Biochemist: The target is an HSF-type DNA-binding domain-containing protein from Brassiceae.

Target sequence: MHVPVTVTDYSLSSFYKGVYAVVDDSSLDAVVSWSKNKKSFIIWDPIEFQRRVLPTGRERRIRSLNFSMFMADLKYYGFIRVKGSKHRYHIGHPKYFVRCKPELMKKMQEEAHEKRMHKFEQDRAMRKKAKARAMKLADALGDLGL

Starting binder: MSEQDARDLFVVRLEKLAAQGLSPEDQERAADIFQRLLESAPDPTSALDAFLDRADAYVESGDKSALLGP

Folding the sequences together gives this model.
Amino acid sequence: MHVPVTVTDYSLSSFYKGVYAVVDDSSLDAVVSWSKNKKSFIIWDPIEFQRRVLPTGRERRIRSLNFSMFMADLKYYGFIRVKGSKHRYHIGHPKYFVRCKPELMKKMQEEAHEKRMHKFEQDRAMRKKAKARAMKLADALGDLGL
Amino acid sequence: MSEQDARDLFVVRLEKLAAQGLSPEDQERAADIFQRLLESAPDPTSALDAFLDRADAYVESGDKSALLGP
């Protein structure tokens, strides 16, 4: 029996789990590690981070091709730079990225996706309204023989 | 929007359909339809729009063929 591969199997994002796993990996502490407050992490060496963590495919849950793309992906999921930090790449999450609480990562993903779905639906409604107005105009022009 | 972005939002919508009673079998069929939309549409936004149009029609009518039909 063939089990079909579904879109949901390919569309599940685990970026948060990948970030957590990398930050929590003590073998990478010289490159990236938790801060003292357990709610943020520091990337000590972006060049080595890019070499060891990104493009190798070993951390499949992080699909960023380079450091710049990784920073954009972090921002997408609501990560922010920690205000007032002396470290250039001191990054946290206001709600859902906490050492020893990995269960919060699902909430982070769910919140990011719900916000983006809301925005997408707003944009879709505008596209539908624009289409409806264009159809009414085309009908009116057709009635006039233009 | 990227293809992955569209897939993530598809999952959000599919989960709402599941909460409204769409069976696991029909959820899988809906996923197959979305995959075909991704393959045929000019971009991922258009694929997702087309799926959401089907989902809206199904919710309004109760007619599974609006979601799962050709």

Structural biologist: Every structure and binding outcome here is computed rather than measured.

Biochemist: What does D5E/L52V do to the binder?

Structural biologist: It is expected to enhance affinity greatly. In helix 1, E5 trades a salt bridge with target R116 for packing against R116 and Y76, and binder D8 gains a hydrogen bond to Y76. In helix 3, the smaller V52 still touches target R124 but leaves F120. Glutamate's reach may help, though the edits aren't separated. This becomes the parent sequence.

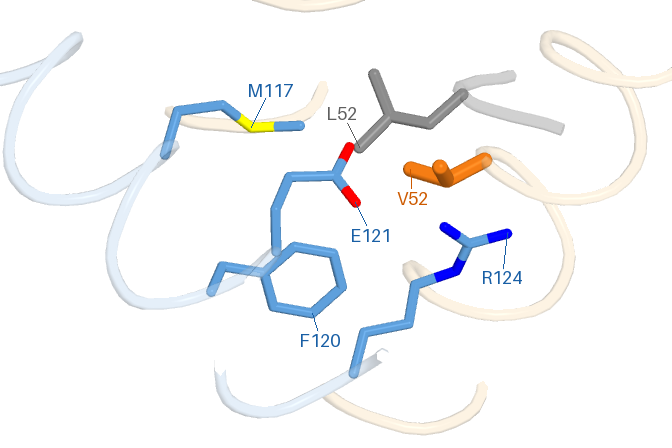
L52V near target F120 and R124, with the old side chain gray, the new one orange and target residues blue. Only one of the repeated predictions is pictured each time, with dashes for its possible hydrogen bonds; the description keeps to bonds found in a majority of the models.

Biochemist: And T45D/L48V/D49M, all in helix 3?

Structural biologist: That mutant is a far poorer predicted binder, with no reliable placement. Binder T45 only grazed the target, but L48 lay against its F120 and D49 paired with its R127. Shrinking one and neutralizing the other plausibly weakens both anchors.

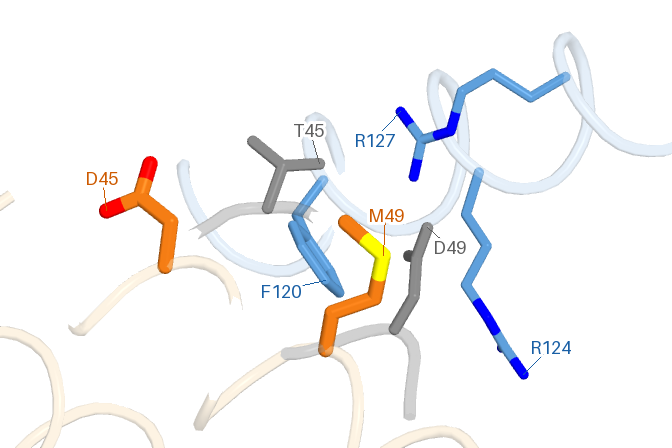
D49M and T45D beside target F120, R124 and R127.

Biochemist: How about V12F/D49E?

Structural biologist: The prediction is essentially unchanged, so the parent sequence stays. Binder F12 adds target E114 to valine's contacts with H113 and M117, and E49 preserves the salt bridge to target R127. Binder L9, however, loses target F120.

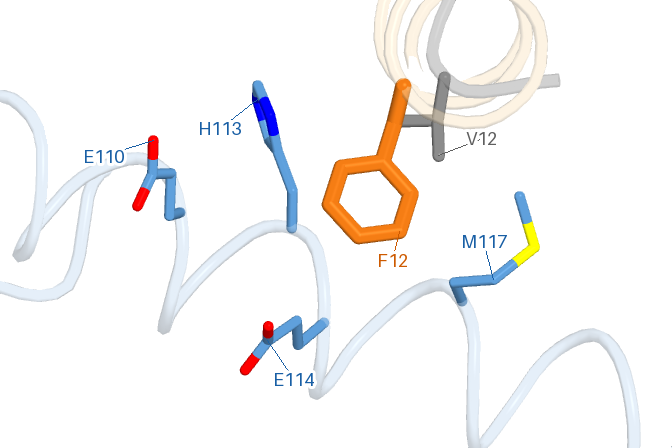
V12F among target H113, E114 and M117.

Biochemist: What happens with D8T/L14N/D56N?

Structural biologist: It comes out far behind in the prediction. Binder T8 abandons target Y76 and H113 for target L12, N14 loses the packing against target V7, and uncharged N56 cannot keep the salt bridge to target R124. Any of these losses could matter.

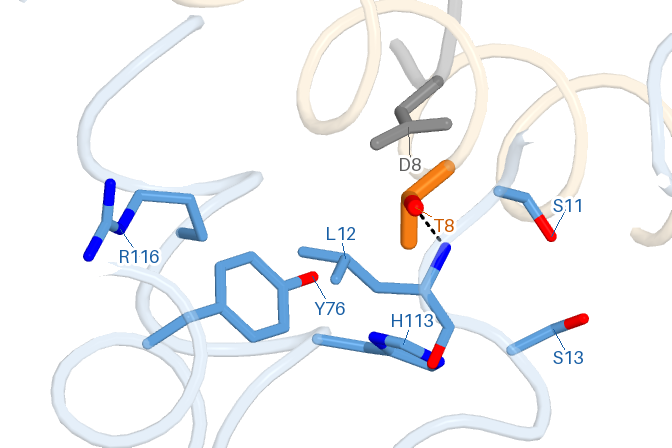
D8T with target L12, Y76 and H113.

Biochemist: And L48V/D49F?

Structural biologist: This is predicted to be very damaging, and the binder's position becomes uncertain. Again, valine offers target F120 less surface, and a hydrophobic side chain cannot pair with target R127.

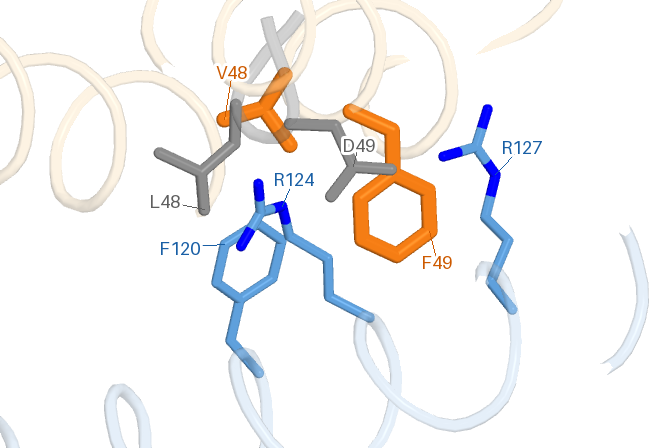
D49F and L48V near target F120, R124 and R127.

Biochemist: What about E5D/E15L in helix 1?

Structural biologist: It is expected to be a much weaker binder. Binder L15 packs against target V7, which glutamate only brushed. The shorter D5 regains its salt bridge with target R116 but leaves Y76, and binder D8 loses its hydrogen bond there. That tyrosine may matter more than the charge pair.

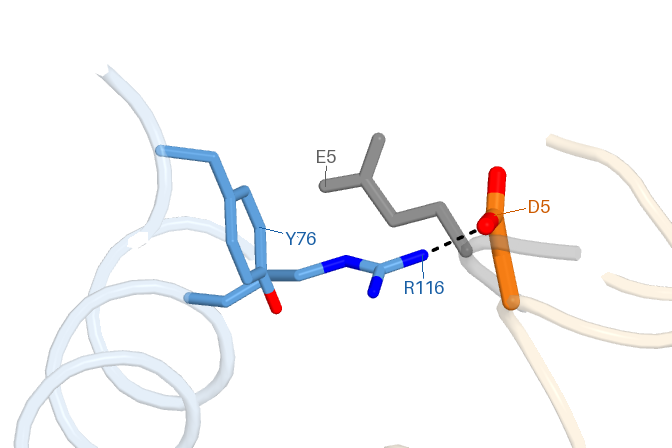
E5D beside target Y76 and R116.

Biochemist: How does A18M/E28L/V52Q fare?

Structural biologist: It falls far behind in the prediction, without a dependable pose. Binder A18 and E28 had no consistent target contacts, while V52 rested against target R124. Polar glutamine may suit that spot badly, but the contacts don't settle the cause.

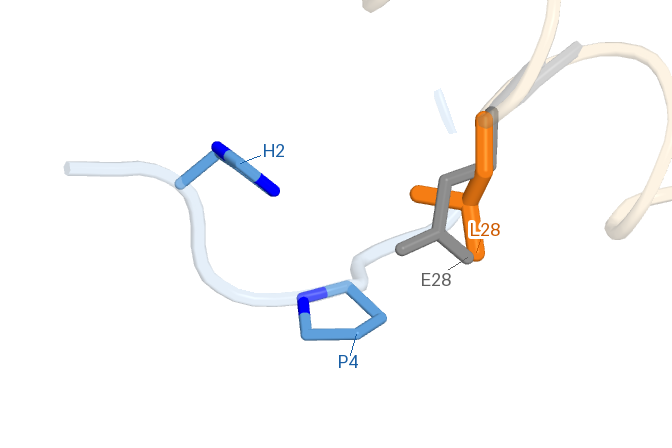
E28L overlaid on the parent sequence's pose, near target H2 and P4.

Biochemist: And L48E/D56Y?

Structural biologist: It is expected to reduce affinity sharply, and no convincing complex emerges. The edits put a charge where leucine met the hydrophobic ring of target F120 and remove an acid paired with target R124, both plausible costs.

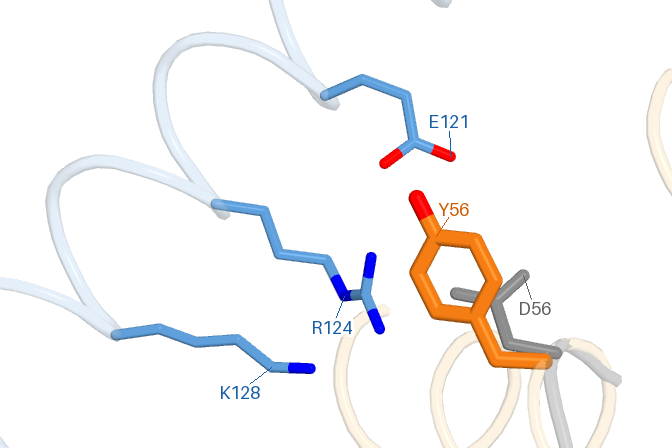
D56Y overlaid on the parent sequence's pose, with target E121, R124 and K128.

Biochemist: What comes of V12F/A18R/Q27F?

Structural biologist: This mutant is a better predicted binder and becomes the parent sequence. Binder F12 now touches target Y10 as well as H113, E114 and M117, and binder E5 forms a salt bridge with target R116. R18 just grazes target T8, while F27, in helix 2, makes no lasting contact. The ring bridging a target loop and helix may help, but V12F brought no net gain alongside D49E.

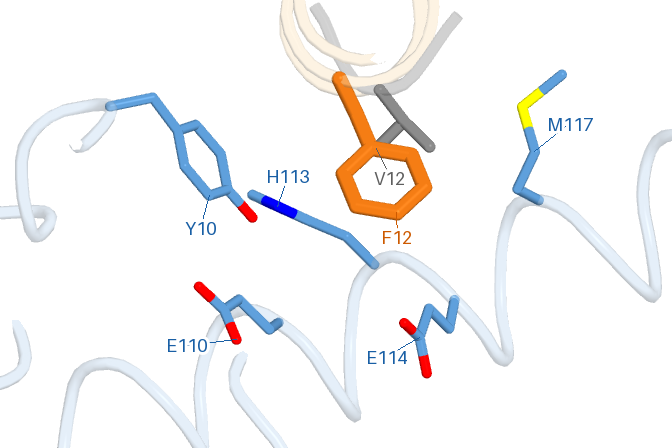
V12F among target Y10, H113, E114 and M117.

Biochemist: What if we revert with E5D/R18A?

Structural biologist: That is predicted to be highly damaging. Binder D5 hydrogen-bonds to target Y76 but loses the R116 salt bridge, and A18 no longer reaches the target. Binder D8 also lets go of target Y76, and F12 of target Y10.

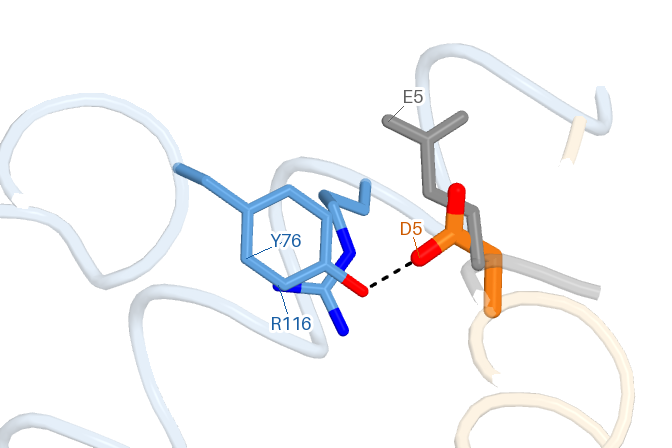
E5D with target Y76 and R116.

Biochemist: And L48Y/D53W?

Structural biologist: It is a much poorer predicted binder, with no trustworthy pose. Binder D53 formed salt bridges with target R124 and K128, which tryptophan cannot replace. Tyrosine also brings a hydroxyl toward target F120, though its share of the loss is unknown.

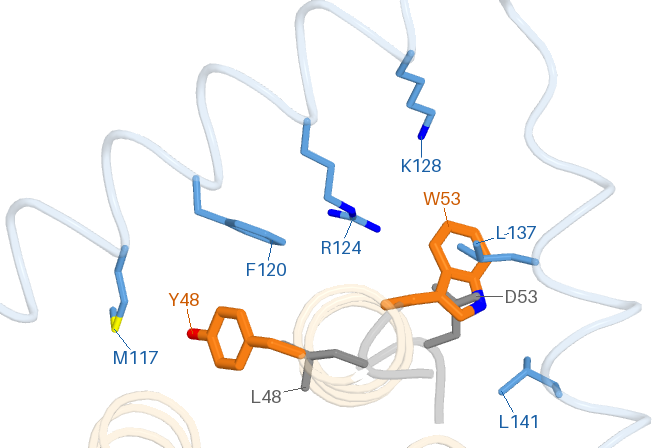
D53W and L48Y near target F120, R124 and K128.

Biochemist: What does E5D/L9F/Q35E give?

Structural biologist: A mutant expected to be a far weaker binder. Binder F9 keeps target M117 and gains F120 and E121, but both it and D5 lose R116. In helix 2, residue 35 goes from brushing target V3 to touching target M1. Binder D8 loses its bond to target Y76, as in every E5D mutant so far.

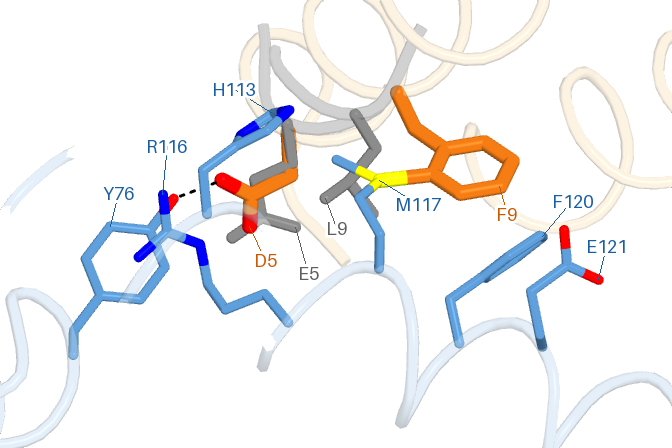
L9F and E5D with target Y76, R116, M117 and F120.

Biochemist: How about L9Y/V11L/F12E?

Structural biologist: It comes out behind in the prediction, and the binder shifts. Binder Y9 leaves target R116 and hydrogen-bonds to E121, while L11 reaches target V3 and P4. E12 hydrogen-bonds to target Y10 and H113 but gives up E114 and M117. The new polar bonds apparently don't repay the lost packing.

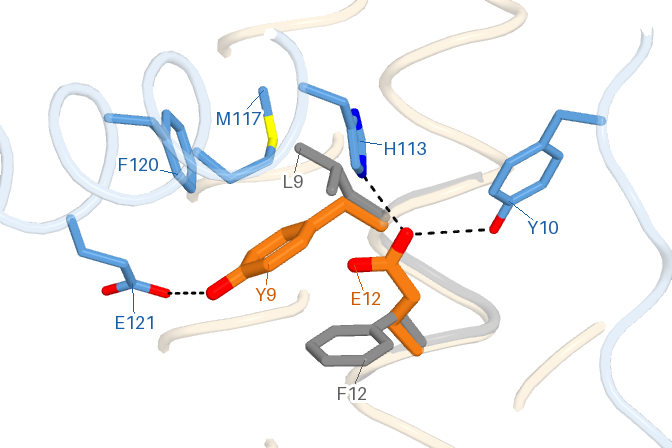
F12E and L9Y near target Y10, H113, M117 and E121, with the old binder overlaid on the new pose.

Biochemist: And L48F/D49E?

Structural biologist: That is predicted to be advantageous, giving a new parent sequence. Binder F48 covers target M117 as well as F120. E49 keeps its contact with target R124 and salt bridge to R127, and adds F120. Both seem to extend the packing while preserving the chemistry, so neither gets sole credit.

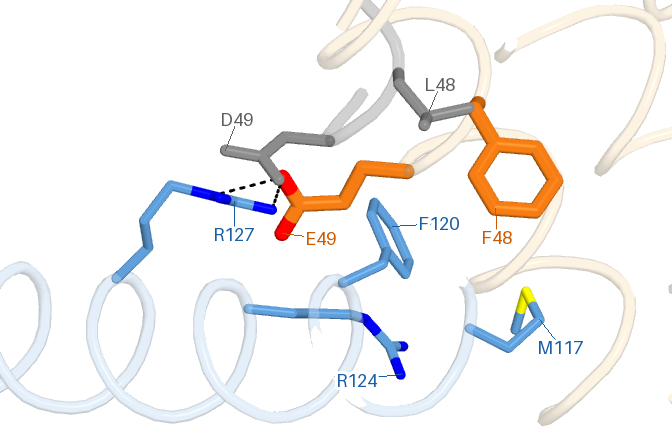
D49E and L48F against target M117, F120, R124 and R127.

Biochemist: What about Q35I/D56F?

Structural biologist: It is expected to reduce affinity greatly, and the pose is unresolved. In the parent sequence, Q35 packs against target P4 and V5 and hydrogen-bonds to V5's backbone, while D56 pairs with target R124. Hydrophobic side chains can supply neither polar link.

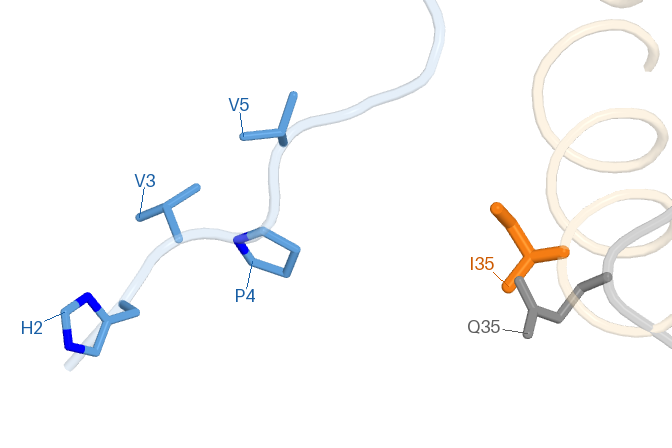
Q35I beside target V3, P4 and V5.

Biochemist: And F12A/E49A?

Structural biologist: The mutant lands far behind in the prediction, with no credible placement. Alanine removes both the ring nestled among target Y10, H113, E114 and M117 and the acid paired with target R127, probably weakening the grip of helices 1 and 3 together.

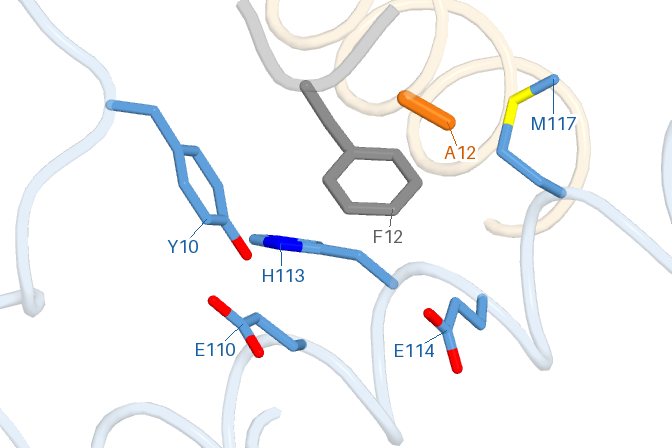
F12A overlaid on the parent sequence's pose, among target Y10, H113, E114 and M117.

Biochemist: How does R18T/F27L do?

Structural biologist: It is a far poorer predicted binder. Binder L27 packs against target V7, which phenylalanine hardly reached, but T18 loses the salt bridge that R18 makes to target D9 in this parent sequence. Binder Q4 also loses target Y76 and Y77, suggesting effects beyond the edited sites.

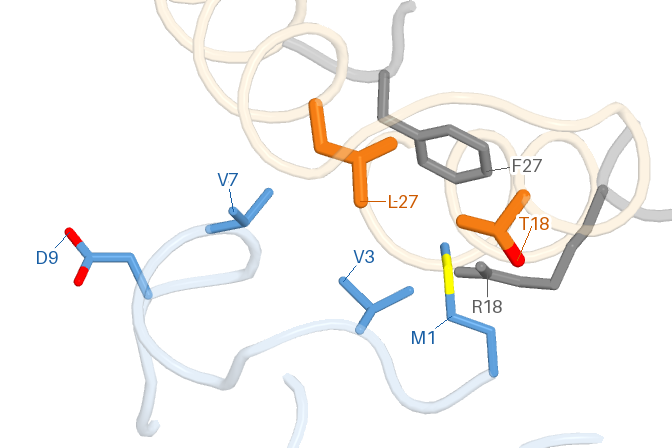
F27L and R18T near target V7 and D9.

Biochemist: Which design is best overall?

Structural biologist: The one carrying D5E/V12F/A18R/Q27F/L48F/D49E/L52V. It has a confidently modelled interface and is expected to be a much stronger binder than the start.

Final binder: MSEQEARDLFVFRLEKLRAQGLSPEDFERAADIFQRLLESAPDPTSAFEAFVDRADAYVESGDKSALLGP

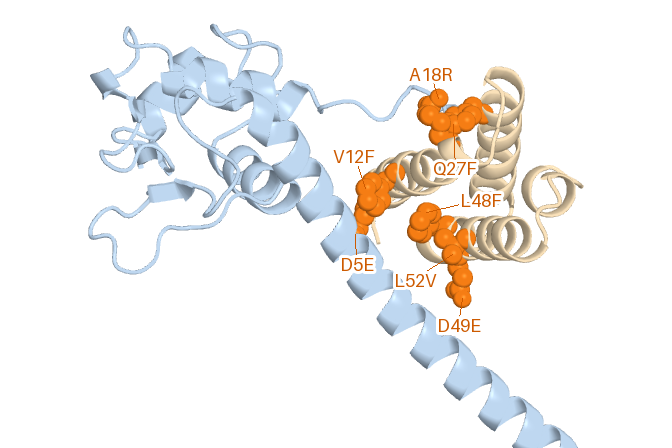
The final complex, with the target pale blue, the binder pale orange and side chains changed from the start as orange spheres.

Biochemist: So what does this target want from a binder?

Structural biologist: The predictions favor a hydrophobic center with polar edges, though every mutant combined edits, so single positions remain inferences. In the center, they favor phenylalanine at binder positions 12 and 48, leucine at 9 and valine at 52, together covering target Y10, H113, M117 and F120. Binder positions 49, 53 and 56 should stay acidic, facing target R124, R127 and K128.

Elsewhere they favor binder E5 and D8 around target Y76 and R116, binder R18 opposite target D9, and binder Q35 against the backbone of target V5. They argue against shortening position 5, putting small or charged side chains at 12 or 48, and trading helix 3's acids for neutral residues.